# An antibody Fv against a helix-turn-helix protein

The target is an HTH araC/xylS-type domain-containing protein from Nylescharonvirus, or possibly one domain of it: MARHPEYDHDFILNVSIQNISKGKSGLEFYKDAGFYSYRSFQQYLRRKGTSLRKIKKSLKGENNGVNRK

The starting antibody Fv is: VH: QVQLQESGPGLVKPSETLSLTCTVSGGSITNIVYAWTWIRQSPGKGLEWIGHIYHSGSTNYNPSLKSRLTISIDTSKTQFSLKLSSVTAADTAIYYCVRGVARLYFDIWGQGTMVTVSS VL: DIQMTQSPSSLSASVGDRVTITCQASQDVRDNLNWYQQKPGKAPKLLIYDANKLQTGVPSRFSGSGSGTDFTFTISSLQPEDIATYFCQHGYRSPPAFGGGTKVEIK

The predicted pose of the binder on its target:
Amino acid sequence: MARHPEYDHDFILNVSIQNISKGKSGLEFYKDAGFYSYRSFQQYLRRKGTSLRKIKKSLKGENNGVNRK
Amino acid sequence: QVQLQESGPGLVKPSETLSLTCTVSGGSITNIVYAWTWIRQSPGKGLEWIGHIYHSGSTNYNPSLKSRLTISIDTSKTQFSLKLSSVTAADTAIYYCVRGVARLYFDIWGQGTMVTVSS
Amino acid sequence: DIQMTQSPSSLSASVGDRVTITCQASQDVRDNLNWYQQKPGKAPKLLIYDANKLQTGVPSRFSGSGSGTDFTFTISSLQPEDIATYFCQHGYRSPPAFGGGTKVEIK
Repeated sequence: MARHPEYDHDFILNVSIQNISKGKSGLEFYKDAGFYSYRSFQQYLRRKGTSLRKIKKSLKGENNGVNRK
Repeated sequence: QVQLQESGPGLVKPSETLSLTCTVSGGSITNIVYAWTWIRQSPGKGLEWIGHIYHSGSTNYNPSLKSRLTISIDTSKTQFSLKLSSVTAADTAIYYCVRGVARLYFDIWGQGTMVTVSS
Repeated sequence: DIQMTQSPSSLSASVGDRVTITCQASQDVRDNLNWYQQKPGKAPKLLIYDANKLQTGVPSRFSGSGSGTDFTFTISSLQPEDIATYFCQHGYRSPPAFGGGTKVEIK
């Protein structure tokens, strides 16, 4: 089982944003996002056209007014 | 800077479809963390999250509205839209288009547009 | 669904007063509690996100605290321009939900 079947993309994205905002790595939180391995978490994000790196970069984007630090 | 503007008819007859468009200017709608969101406000229910759409086309809807609700995105026009079918007086509200950081918080709001459902 | 109970529903205070508004979630929302200001005829404006983080450009007299189910919003020294309705909102689970609002007036 690659991930918890009841965790949808919105949940996985929200958990990722919250943990990245707290300075945590994907290795620290992939289980909270519902994945049994870090590799399966990375693969899921890749299939969705994204990555933890892209999510982190998106949170630091120039055109948002949110202070994340 | 990013701005959101609602457009659409302010008066809709009962049983018809409410249709609104949000135009996003001053920025891109391709950022994966942004949920392009509809929220409404009425005296009876206060602020109510309707639903959102990501640039990918993925949607989430409030269960209370899901059977009547469609949210769509047109990336070529930098627009997203709301259709709410079979409206009643209970759907009378100010409708806001809103940029969410996912569903977590809502950092940019349109000015809102009043929609009245009346014969 | 998670309900947000906000109190008081209204309050009057003098300029310079410390104003405190509370919000209670029916279930644990962790830190995922935000505060908005809405002036008459305007859209809500985000002031505080993730319980206690100040949005860029928001005056430091605004603050938030709490976690889990009990949250507090504070204006340390009320100014005339702070007349507004204030809302809490959780984003922990779908659907996100808002409190009923607190109308703040100057007496």

The site is mostly helical, with target D10, F11, L13, N14, I17 and Q18 along one stretch and K54, I55, S58 and L59 along another. Binder residues carry HC (heavy chain) or LC (light chain), and numbering is sequential along each chain.

All structures and outcomes here are computed, and none is measured in a laboratory. Each mutant is made from, and compared with, the template, the best design so far.

## HC CDR3 and the helix around target N14

What does HC L104Y do? It is predicted to impair binding severely. The leucine lies against target N14, I17 and Q18, whereas the tyrosine mutant cannot be placed reliably on the target. The ring may be too bulky for this spot.

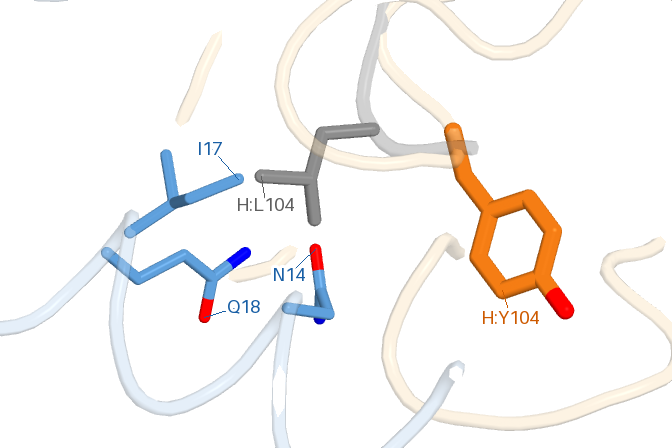
HC L104Y is shown with target N14, I17 and Q18, with the old side chain gray, the new one orange and target residues blue. Only one of the repeated predictions is pictured each time, with dashes for its possible hydrogen bonds; some don't hold up in repeat predictions, and the text doesn't count them.

How does HC R99Q+A102P fare? Computed binding goes down sharply. In the template, HC R99 grazes target N63, and HC A102 grazes target L13, N14 and I17. The mutant has no dependable bound arrangement. Proline could distort the loop, but neither substitution is tested alone.

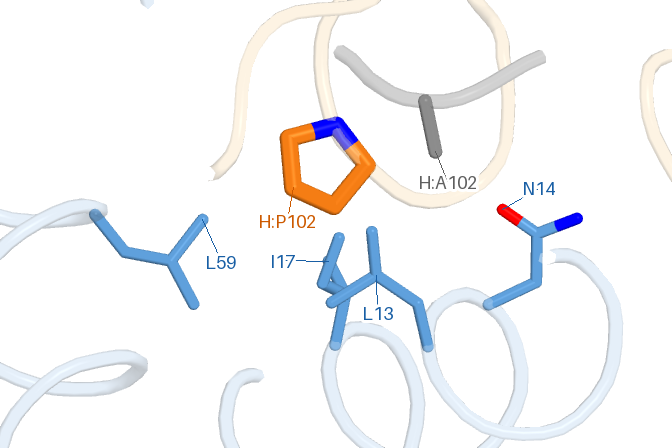
HC A102P is laid onto the template's pose beside target L13, N14, I17 and L59.

What follows from HC R103L? Computed binding goes up, and this mutant becomes the template. Arginine forms a salt bridge with target D10 and rests on N14. Leucine instead rests on D10, while its backbone hydrogen-bonds to N14. The binder shifts, adding hydrogen bonds from HC N60 to target D10 and from the LC Y92 backbone to target N14. The new seating apparently outweighs the lost charge pair.

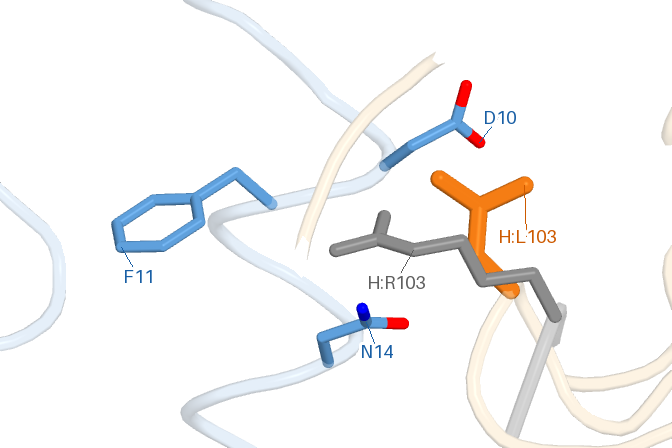
HC R103L is shown with target D10, F11 and N14.

## HC CDR1 and CDR2 across the two helices

Does HC I32A change anything? Predicted binding stays about the same, so the template stands. This CDR1 isoleucine leans on target K54 and I55, while alanine only brushes target L13, T50 and S58. The larger side chain seems to contribute little despite its contacts.

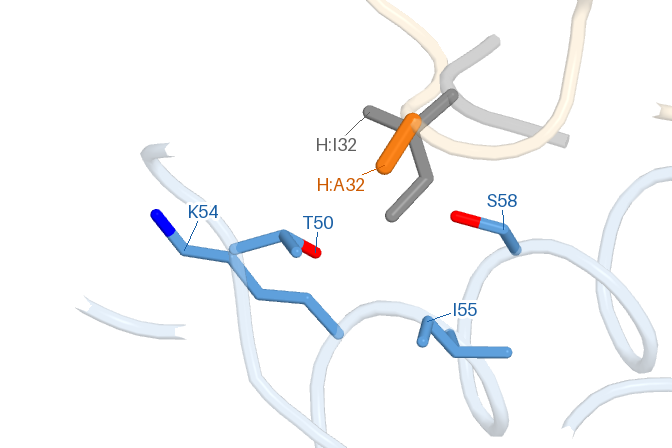
HC I32A is shown with target T50, K54, I55 and S58.

What about HC V33I, next door? Computed binding is essentially unchanged, and the substitution is set aside. Valine and isoleucine both sit against target I17 and L59, so the extra carbon finds no new partner.

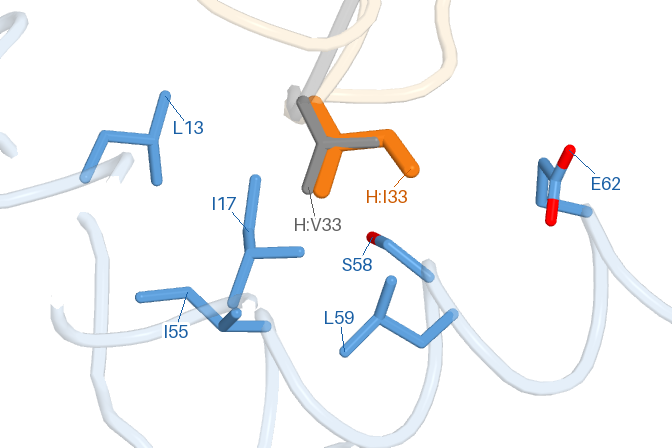
HC V33I appears among target L13, I17, I55, S58, L59 and E62.

How does HC H52N, in CDR2, affect the complex? It is predicted to impair binding. Histidine hydrogen-bonds to target D10, which the shorter asparagine hardly reaches here. The binder moves and HC N60 settles against that aspartate, apparently without making up for the lost bond.

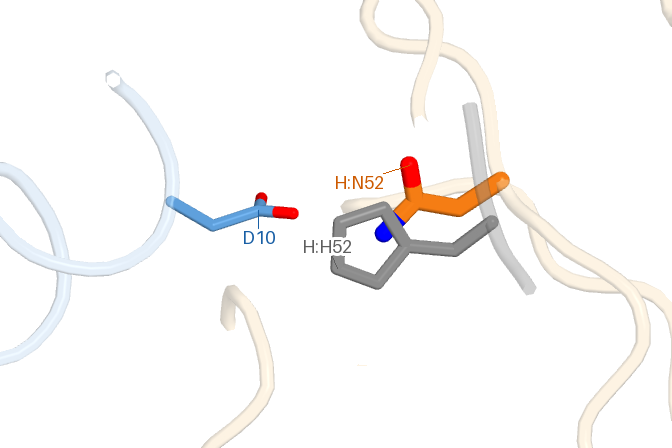
HC H52N is shown facing target D10.

## HC and LC loops from target F11 to Q18

What happens with HC I32A + LC R93F? The pair is predicted to improve binding, and both substitutions enter the template. In LC CDR3, arginine scarcely meets target F11, whereas phenylalanine packs against it. The HC alanine again gives up target K54 and I55. HC N31 gains a hydrogen bond to target S58, HC V33 trades target L59 for I55, and LC Y92 loses its backbone bond to target N14. Since HC I32A alone is neutral on the same template, the aromatic pairing is the likelier source of the gain.

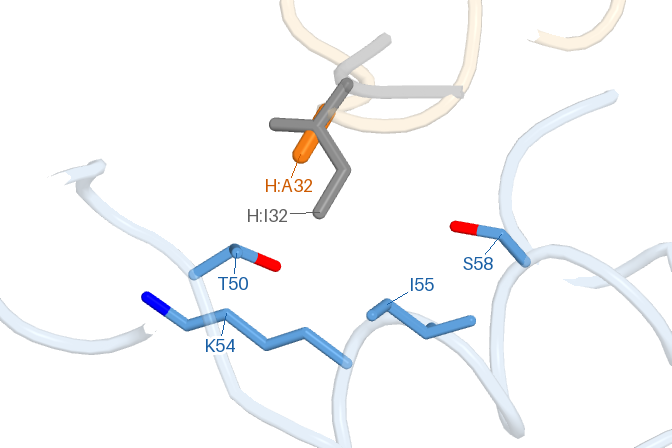
HC I32A, one substitution of the pair, is shown with target T50, K54, I55 and S58.

What is the effect of HC A102L? Computed binding falls steeply. Alanine nestles against target L13, and with leucine no trustworthy complex emerges. There is probably little room between this part of CDR3 and the helix.

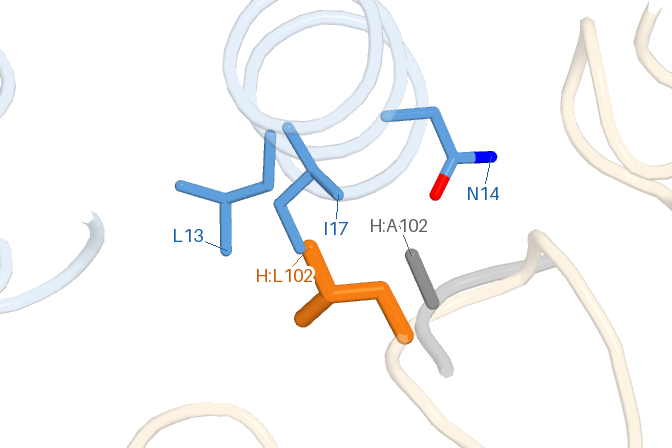
HC A102L is shown with target L13, N14 and I17.

How does LC N32R, in CDR1, compare? Computed binding goes down. Arginine keeps the asparagine's hydrogen bond to target Q18 and also lies against that residue, while LC D31 gains a bond to it. These contacts do not explain the decline.

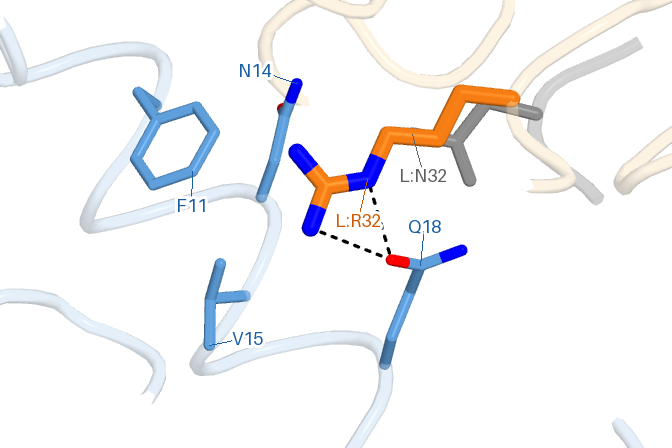
LC N32R appears beside target F11, N14, V15 and Q18.

What comes of HC L103F? It is predicted to impair binding greatly. Phenylalanine keeps the contact with target D10 and the backbone bond to N14, and now presses on N14 too. The binder shifts, separating HC V33 from target I55 and HC Y54 from target H9, and breaking the bond between HC N31 and target S58. In exchange, HC V33 reaches target L59, and LC D31 gains a hydrogen bond to target Q18 and a salt bridge to K22. The rigid ring may lever the binder into a poorer position.

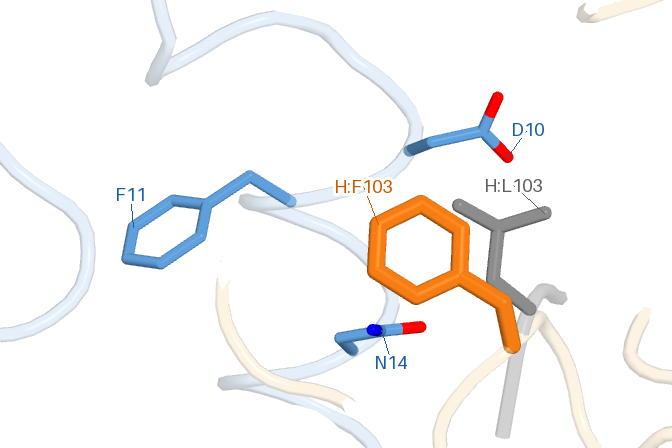
HC L103F is shown with target D10, F11 and N14.

And HC L104K? Computed binding drops, leaving the template as it is. Lysine retains the leucine's contacts with target N14 and I17 but not Q18, and HC V101 comes away from target I17. Hydrogen bonds appear from LC D31 to target Q18 and from the LC Y92 backbone to target N14. A charged side chain probably covers this partly nonpolar patch less well than leucine.

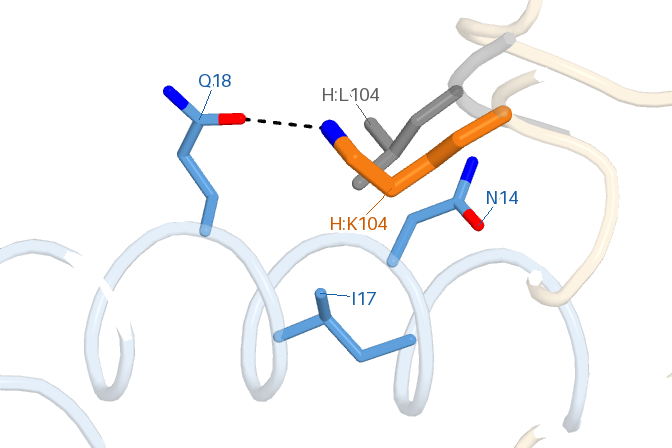
HC L104K is shown with target N14, I17 and Q18.

## The HC loops and the edge near target H9 and K48

What does HC V33I+H52N do? Computed binding goes up, and the pair is carried forward. Isoleucine touches target I17, I55 and S58 just as valine does, and this time asparagine preserves the histidine's hydrogen bond to target D10. HC S58 gains contact with target H9 and a hydrogen bond to K48, while HC A102 meets target N14. On an earlier template, these substitutions are respectively neutral and harmful. The difference could come from their pairing or from the changed template, so neither earns the credit alone.

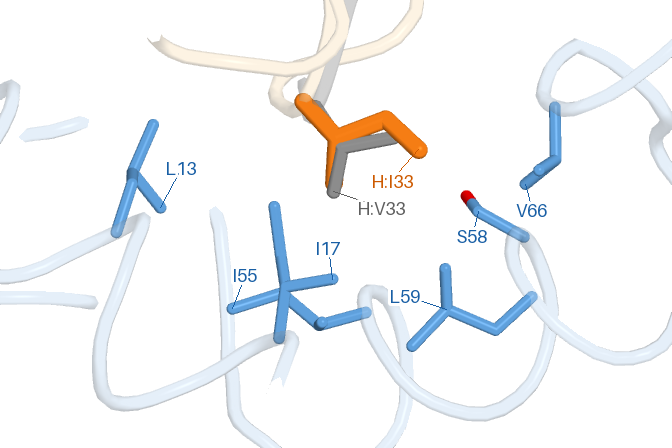
HC V33I, one substitution of the pair, is shown with target L13, I17, I55, S58, L59 and V66.

How does HC S56Y, in CDR2, turn out? It is predicted to improve binding and joins the template. Serine touches only target K48, whereas tyrosine spreads over target H9, K48, G49 and T50 and hydrogen-bonds to H9. HC A32 moves from target T50 to K54 and I55, with a backbone bond to target S58. Packing is lost between HC Y54 and target D10, and between HC S58 and target H9. A broad ring with a polar tip seems to suit this edge.

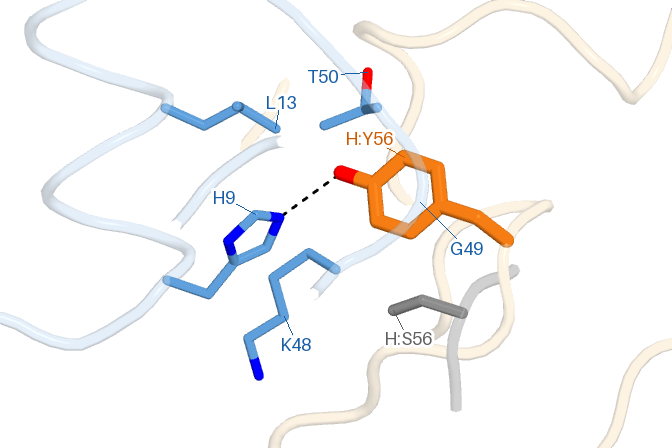
HC S56Y is shown with target H9, L13, K48, G49 and T50.

Where does HC I33V+Y56W lead? Computed binding goes down by a wide margin. Valine keeps the isoleucine's partners, target I17, I55, S58 and L59. Tryptophan stays on target H9 and K48 but loses G49, T50 and the hydrogen bond to H9, and HC A102 parts from target N14. The contacts point toward tryptophan as the cause, although valine may share the blame.

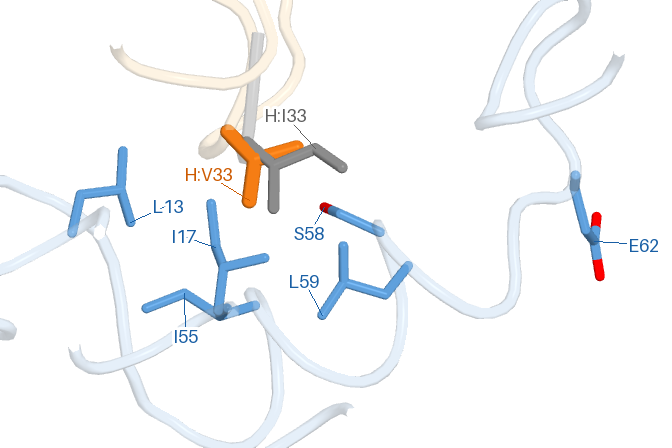
HC I33V, one substitution of the pair, is shown with target L13, I17, I55, S58, L59 and E62.

What results from HC Y56S+L104P? It is predicted to impair binding heavily, and the template stays. The tyrosine spans target H9 and K48 to T50, and the leucine covers target N14, I17 and Q18. With both replaced, the binder has no reliable placement. Serine is compatible with a bound complex in earlier templates, which implicates proline, perhaps because it constrains the CDR3 backbone.

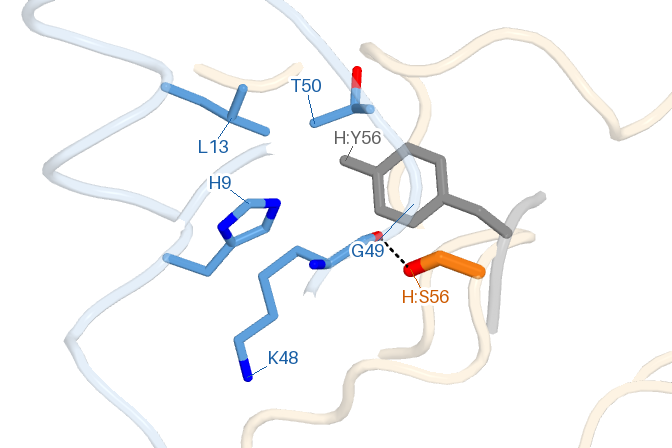
HC Y56S, one substitution of the pair, is shown with target H9, L13, K48, G49 and T50.

## The whole interface

The best design carries HC I32A+V33I+H52N+S56Y+R103L and LC R93F, and is predicted, with a confidently modelled interface, to bind far better than the start: VH: QVQLQESGPGLVKPSETLSLTCTVSGGSITNAIYAWTWIRQSPGKGLEWIGNIYHYGSTNYNPSLKSRLTISIDTSKTQFSLKLSSVTAADTAIYYCVRGVALLYFDIWGQGTMVTVSS VL: DIQMTQSPSSLSASVGDRVTITCQASQDVRDNLNWYQQKPGKAPKLLIYDANKLQTGVPSRFSGSGSGTDFTFTISSLQPEDIATYFCQHGYFSPPAFGGGTKVEIK

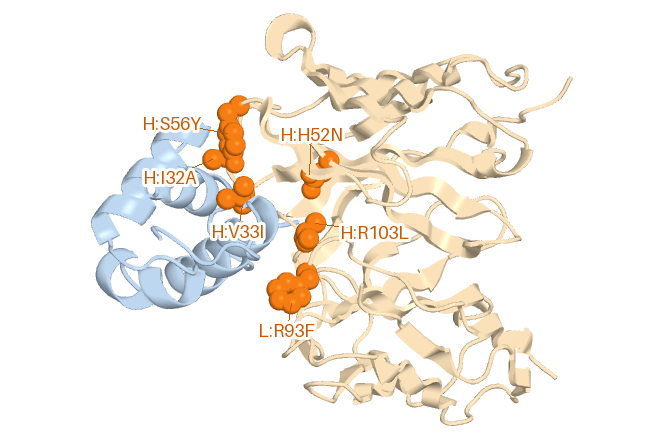
The final complex shows the target in pale blue, the binder in pale orange and side chains changed from the start as orange spheres.

The predictions favor aliphatic side chains against the helix around target N14: leucine at HC 103 and 104, with a small alanine at HC 102. Isoleucine at HC 33 bridges target I17 and the second helix, while alanine suffices at HC 32. At the edges they favor aromatics, with phenylalanine at LC 93 on target F11 and tyrosine at HC 56 across target H9 and K48 to T50. Polar partners complete the modelled interface, as HC N52, Y54 and N60 hydrogen-bond to target D10 and LC N32 to target Q18.

They disfavor leucine at HC 102, phenylalanine at HC 103, tyrosine or lysine at HC 104, and arginine at LC 32. Proline in HC CDR3 and tryptophan at HC 56 also look risky, though each appears only alongside another substitution.